Biochemist: The target is a DUF2524 family protein from Gracilibacillus: MTTRESLEHLLAEGNQIIEQAEEQLQMSNRNHFHMNEDYTNAHLELEQLSEDIDRMMRSANHQQKEQLHRFQLVVREKLNDMILDEVDVTRFE

The starting minibinder is: SPMTPEEILEDIARRIAEVNGVEGFEVDPDIDLEALVRDLADKSPGSSGRSLRRLAEFVRAVQ

In silico complex, binder last:
Amino acid sequence: MTTRESLEHLLAEGNQIIEQAEEQLQMSNRNHFHMNEDYTNAHLELEQLSEDIDRMMRSANHQQKEQLHRFQLVVREKLNDMILDEVDVTRFE
Amino acid sequence: SPMTPEEILEDIARRIAEVNGVEGFEVDPDIDLEALVRDLADKSPGSSGRSLRRLAEFVRAVQ
Repeated sequence: MTTRESLEHLLAEGNQIIEQAEEQLQMSNRNHFHMNEDYTNAHLELEQLSEDIDRMMRSANHQQKEQLHRFQLVVREKLNDMILDEVDVTRFE
Repeated sequence: SPMTPEEILEDIARRIAEVNGVEGFEVDPDIDLEALVRDLADKSPGSSGRSLRRLAEFVRAVQ
């Protein structure tokens, strides 16, 4: 059962994880540091968040599902950015 | 062990499709990789489609 409190908690924690991932992406883009522990941890937490969203969505009502889906798109965009960051590092060199 | 640019891009496209929950993604050596990624992008809503279009542009630039 998805409660209002559990949804609010997931969104709050999720926003912190997204901010952390954004920070690591910005640092990676400036310095080409993609193998440090902080970057790897941010990526793993973002993957876990995506799974948590999927899990919560299964028991959410229609309005909650829409809210979770919009959040999921943000999470997926960050994951896409981290994957594409790897291509920039390895392209043709 | 050197991967070709095409092999790298196929791997990236597969990872992007997986993250975005896109099912039925297939890779055929006779298929133009840019066209494949653009087709996937067109079928993907919102931010997923934007990310896949960025990948397609990157594929085109590699050619």

Structural biologist: All structures and binding effects here are computed predictions, not measurements.

Biochemist: What happens on mutating the binder's valine 19 to aspartate?

Structural biologist: Val19, in helix 1, rests against the target's Arg76 and Leu79, with a backbone hydrogen bond to Arg76. The mutation is predicted to impair binding. No reliable pose emerges, perhaps because a charge suits this greasy contact poorly, even near an arginine.

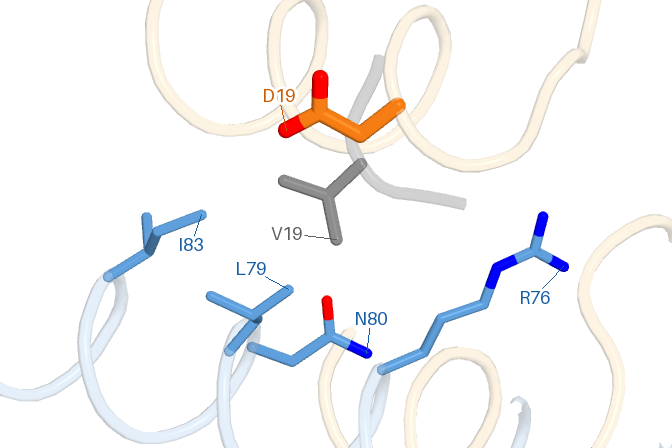
Valine 19 to aspartate, with the old side chain gray, the new one orange, and target residues including Arg76 and Leu79 blue. Only one of the repeated predictions is pictured each time, with dashes for its possible hydrogen bonds; the discussion ignores those that don't recur across predictions.

Biochemist: And phenylalanine 58 to methionine, in helix 3?

Structural biologist: Phe58 touches the target's Val87. Predicted affinity increases, making this variant the baseline. Met58 lies against target Phe92, which binder Val62 stops touching. A flexible chain may fit this nonpolar patch better than a rigid ring.

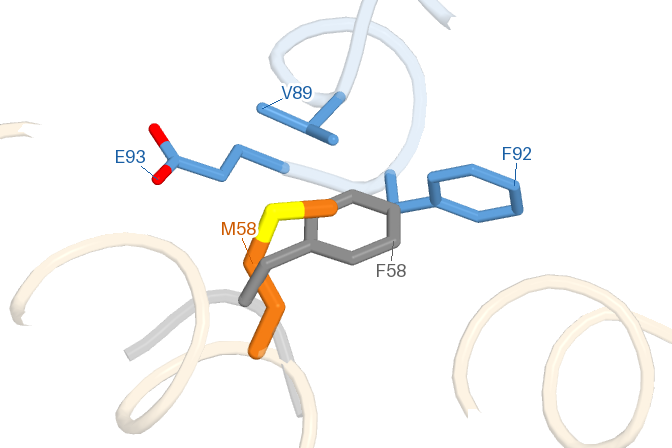
Phenylalanine 58 to methionine, near target Val89 and Phe92.

Biochemist: What about valine 19 to tryptophan?

Structural biologist: In this baseline, Val19 sits against target Leu79 and Ile83. The modelled interface deteriorates sharply. There is no convincing placement, suggesting the indole is too bulky.

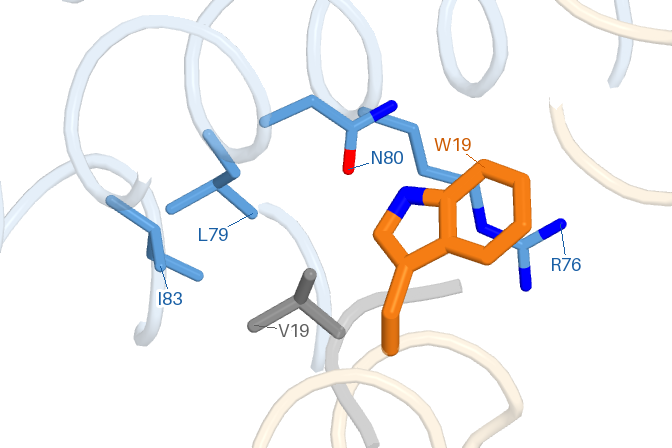
Valine 19 to tryptophan, near target Leu79 and Ile83.

Biochemist: Glycine 21 to asparagine?

Structural biologist: This loop glycine only grazes target Arg76. Predicted affinity decreases. Asparagine also just brushes Arg76, while binder Val19 gains contact with it, so the contacts don't explain the decline.

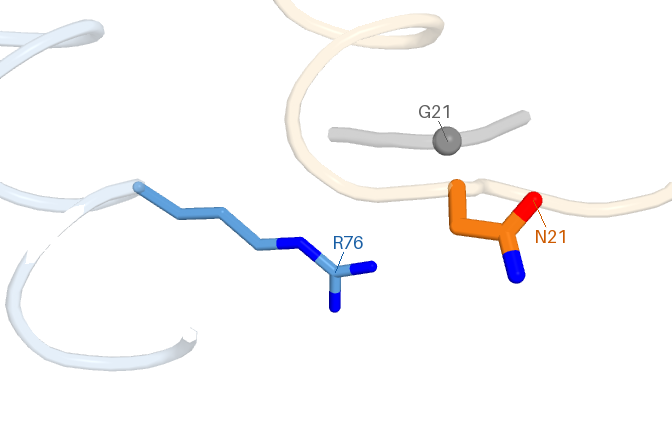
Glycine 21 to asparagine, beside target Arg76.

Biochemist: How does asparagine 20 to leucine fare?

Structural biologist: Asn20, in helix 1, hydrogen-bonds to target Asn80 and has a backbone hydrogen bond with Arg76. Leucine is predicted to impair binding severely. The binder finds no dependable pose, probably because leucine's side chain cannot hydrogen-bond.

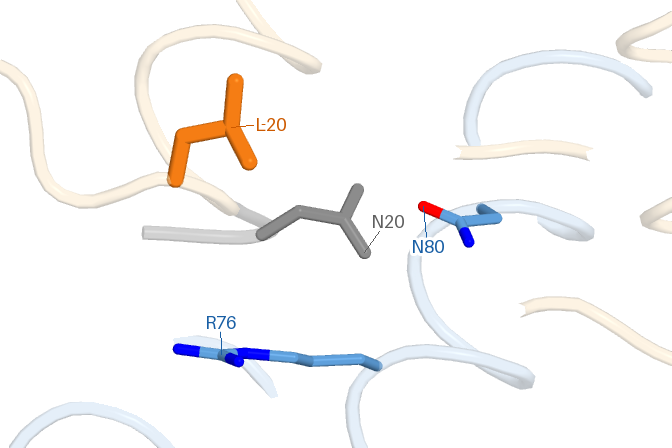
Asparagine 20 to leucine, with target Arg76 and Asn80.

Biochemist: And arginine 15 to tryptophan?

Structural biologist: Arg15, also in helix 1, lies on target Ile83 and forms a salt bridge with Glu86. Predicted affinity falls steeply, and the docking becomes uncertain. Arginine likely serves twice, with its hydrocarbon stem and its charged tip, and tryptophan cannot supply the charge.

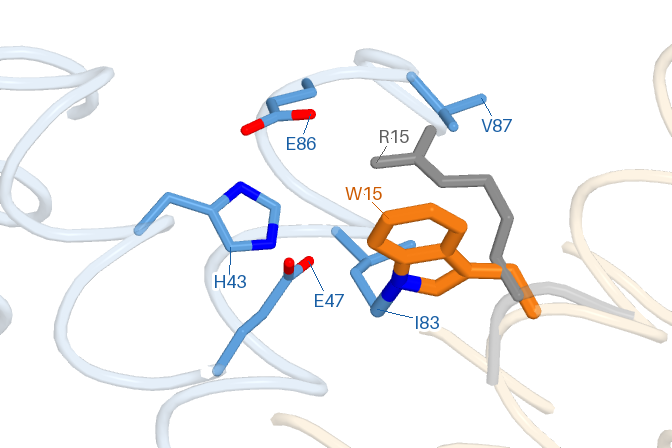
Arginine 15 to tryptophan, near target Ile83 and Glu86.

Biochemist: What does serine 48 to leucine do?

Structural biologist: Ser48, in helix 3, touches target Glu77 and hydrogen-bonds to Asn80. The modelled interface improves, and this becomes the baseline. Leu48 hardly reaches Asn80, but binder Leu9, Ile12 and Ile16 gain contacts with target Val87, Ile83 and Leu84, respectively. Meanwhile Ile16 leaves target Asn80, and Val19 leaves Ile83. The benefit may be indirect, through better nonpolar packing along helix 1.

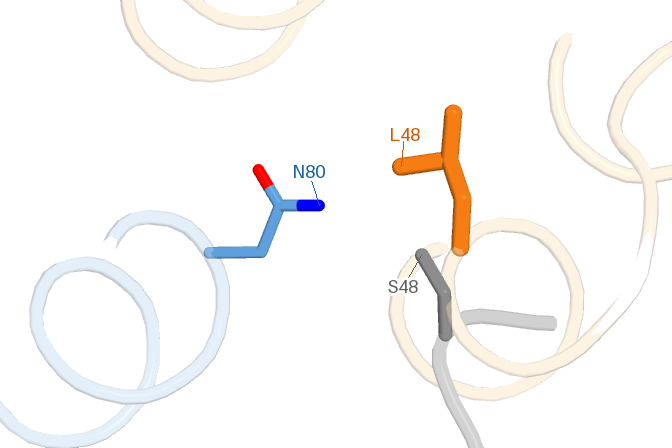
Serine 48 to leucine, beside target Asn80.

Biochemist: Isoleucine 16 to tyrosine?

Structural biologist: Ile16 now nestles against target Ile83 and Leu84. Predicted affinity decreases greatly. No credible pose remains, presumably because a large ring with a hydroxyl cannot fit that nonpolar space.

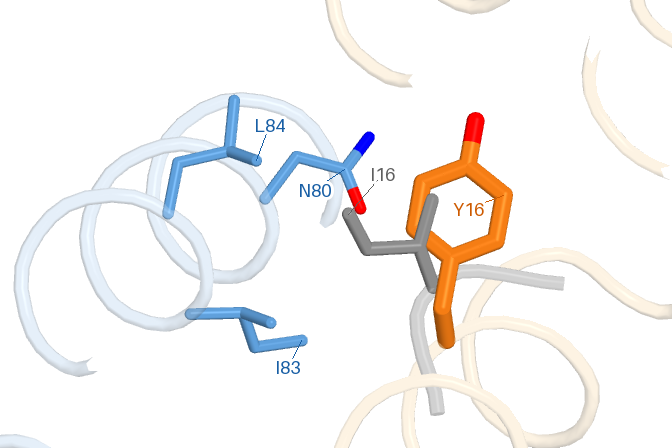
Isoleucine 16 to tyrosine, with target Asn80, Ile83 and Leu84.

Biochemist: How about serine 51 to methionine?

Structural biologist: Ser51, in helix 3, touches target Leu84. The modelled interface deteriorates badly. Methionine reaches both Asn80 and Leu84, but binder Ser47 loses its hydrogen bond to target Glu77. The longer chain may disturb how the helix sits.

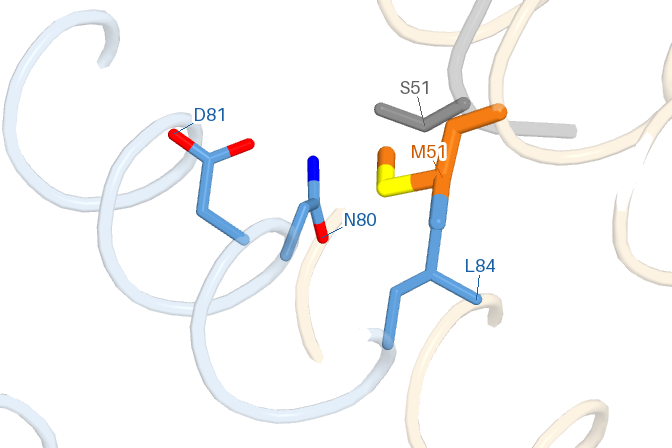
Serine 51 to methionine, with target Asn80, Asp81 and Leu84.

Biochemist: And serine 51 to tyrosine, at that same Leu84 contact?

Structural biologist: It is predicted to impair binding, though less than methionine. Tyrosine keeps Leu84, and the Ser47 bond again disappears. Binder Ile12 gains target Glu86, Ile16 gains Asn80, and Met58 trades Val87 for Val89. A small residue seems preferable, although size alone doesn't order these two variants.

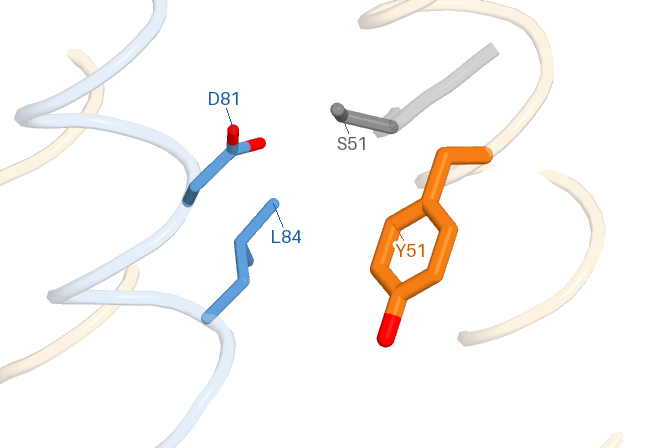
Serine 51 to tyrosine, near target Asp81 and Leu84.

Biochemist: What about valine 19 to glutamate?

Structural biologist: Val19 contacts target Arg76 and Leu79 here. Predicted affinity drops sharply, with no trustworthy pose. As with aspartate, a carboxylate is probably a poor partner for Leu79.

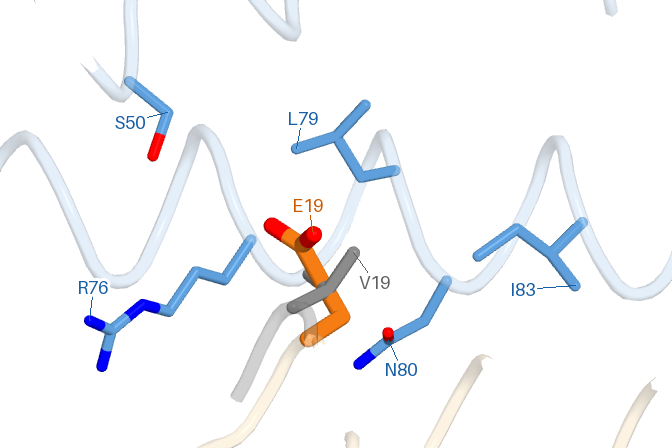
Valine 19 to glutamate, near target Arg76 and Leu79.

Biochemist: Leucine 9 to arginine?

Structural biologist: Leu9, in helix 1, meets target Val87 and Phe92. The mutation is predicted to impair binding greatly. Arginine finds no lasting partner, and binder Ile12, Ile16 and Val62 lose target Ile83, Leu84 and Phe92, respectively. Binder Pro45 gains target Leu73, and Leu48 gains Arg76 and Glu77, but these apparently cannot replace the lost nonpolar packing.

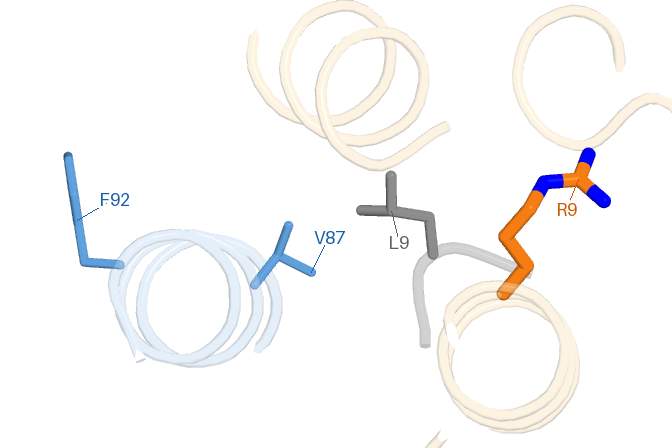
Leucine 9 to arginine, with target Val87 and Phe92.

Biochemist: What happens with leucine 55 to arginine?

Structural biologist: Leu55, in helix 3, leans on target Leu84. The modelled interface deteriorates severely. Arginine keeps Leu84 and forms a salt bridge with target Asp81, but the binder shifts. Its Leu48 and Leu52 gain contacts, while Leu9 loses target Val87 and Phe92, and Ile12 loses Ile83. The salt bridge seems to cost more than it brings.

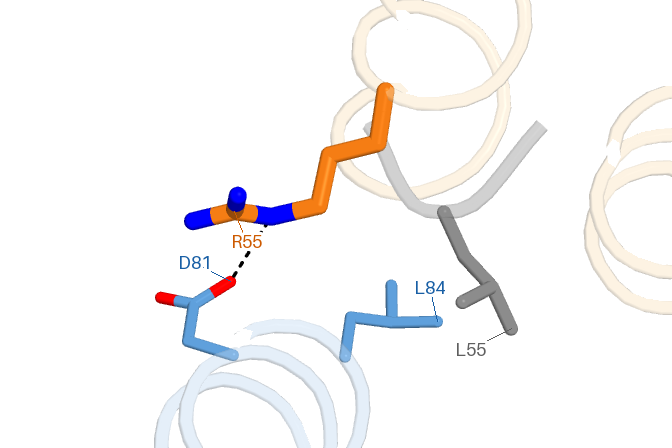
Leucine 55 to arginine, with target Asp81 and Leu84.

Biochemist: And asparagine 20 to methionine?

Structural biologist: Asn20 still hydrogen-bonds to target Asn80. Predicted affinity is far lower, and no clear pose forms. Flexible methionine fails as leucine does, which points to a need for the polar amide.

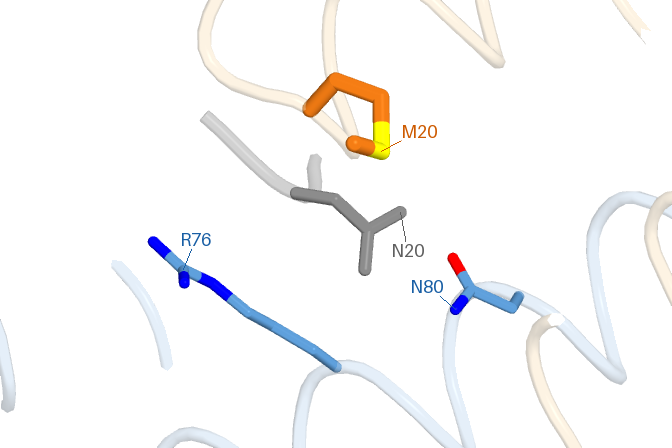
Asparagine 20 to methionine, with target Arg76 and Asn80.

Biochemist: Valine 19 to glutamine?

Structural biologist: Valine touches target Arg76 and Leu79 and has its backbone bond to Arg76. Glutamine is predicted to weaken binding greatly. It retains only Leu79, and binder Ser47 loses its bond to target Glu77. Since glutamine is neutral, the variants here together suggest a need for something both compact and nonpolar.

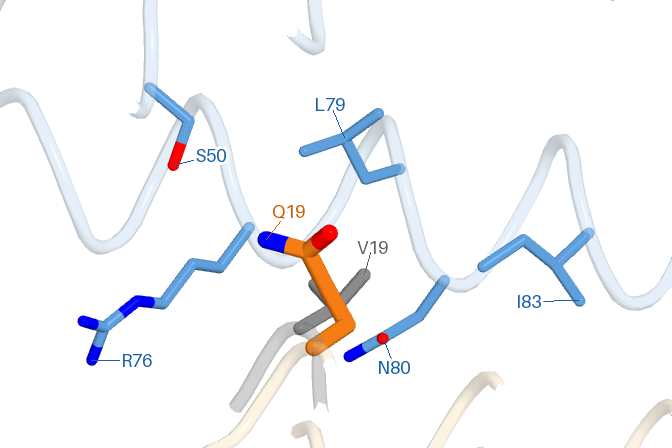
Valine 19 to glutamine, near target Arg76 and Leu79.

Biochemist: How does leucine 55 to alanine fare?

Structural biologist: That shortens the side chain touching target Leu84. Predicted affinity decreases steeply. The binder has no reliable placement, plausibly because alanine cannot span the gap.

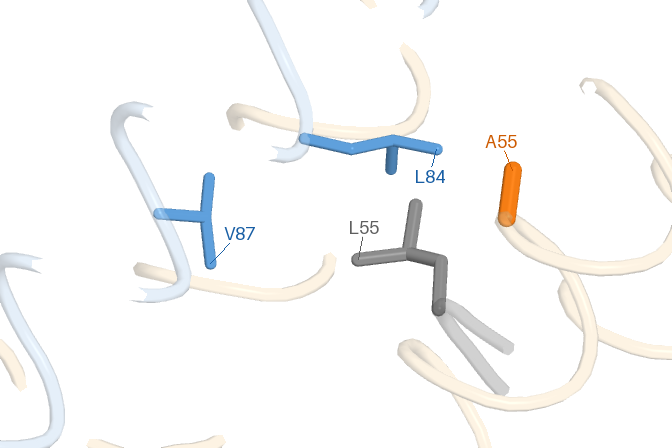
Leucine 55 to alanine, with target Leu84 and Val87.

Biochemist: And leucine 55 to tryptophan, putting more bulk at that Leu84 contact?

Structural biologist: The modelled interface is much poorer. Tryptophan meets target Val87 instead, while binder Met58 loses Val87, Leu9 loses Phe92, and Ser47 loses its Glu77 bond. Leucine appears to match this site in both size and chemistry.

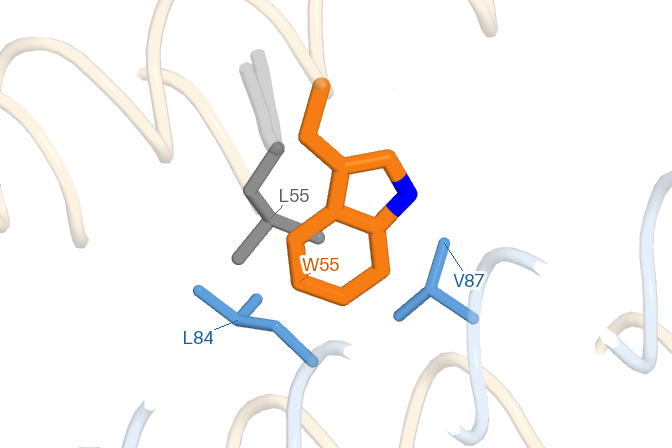
Leucine 55 to tryptophan, with target Leu84 and Val87.

Biochemist: What about leucine 36 to threonine?

Structural biologist: Leu36, in helix 2, has no persistent contact with the target. The mutation is predicted to improve binding and joins the baseline. Threonine has none either, but binder Asn20 gains packing and a backbone hydrogen bond with target Arg76, and Ser51 reaches Asn80. Binder Val19 loses its packing against Arg76, and Ser47 its Glu77 bond, so that bond looks dispensable. The helices may settle differently, but the contacts give no direct explanation.

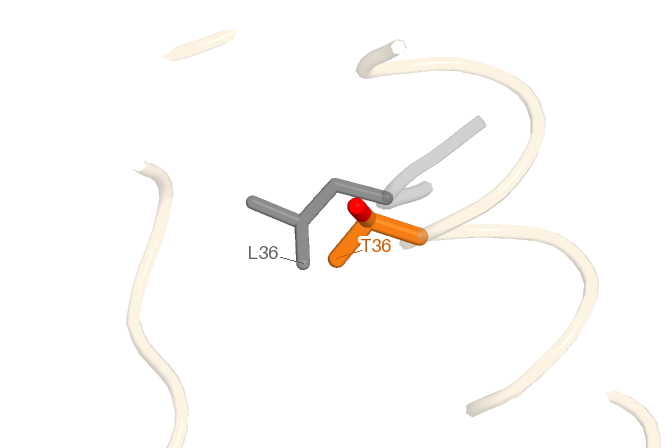
Leucine 36 to threonine, with no target residue close enough to show.

Biochemist: Which design comes out best overall?

Structural biologist: The one combining phenylalanine 58 to methionine, serine 48 to leucine and leucine 36 to threonine. Its predicted binding is far better than the starting design's, and its interface is modelled with confidence.

Its sequence is: SPMTPEEILEDIARRIAEVNGVEGFEVDPDIDLEATVRDLADKSPGSLGRSLRRLAEMVRAVQ

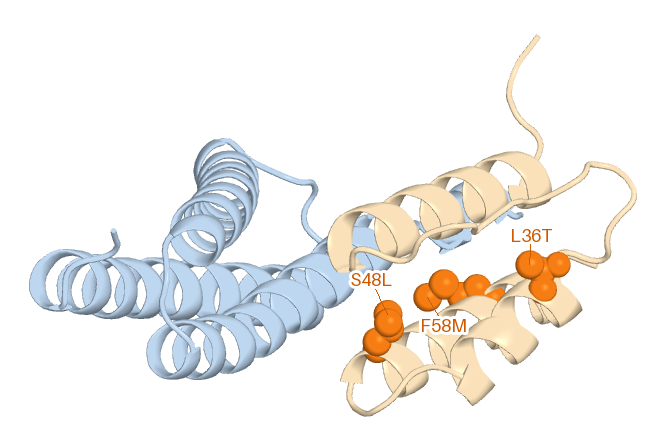
The final complex, with the target pale blue, the binder pale orange and the mutated side chains as orange spheres.

Biochemist: So what does this target want from a binder?

Structural biologist: The predictions favor nonpolar side chains fitted to the target's Leu79, Ile83, Leu84, Val87 and Phe92. Binder helix 1 supplies Pro5, Ile8, Leu9, Ile12, Ile16 and a compact Val19, while helix 3 adds a medium-sized Leu55, a flexible Met58 and Val62. They also favor two polar anchors, Arg15 paired with target Glu86 and Asn20 with target Asn80, along with a small residue at binder position 51 and glycine at 21.

They disfavor charge at binder positions 9, 19 and 55, large rings at 15, 16, 19 and 55, glutamine at 19, a nonpolar residue at 20, and trimming 55 to alanine. An added contact, even a salt bridge, is not expected to help if it disrupts the packing along helix 1.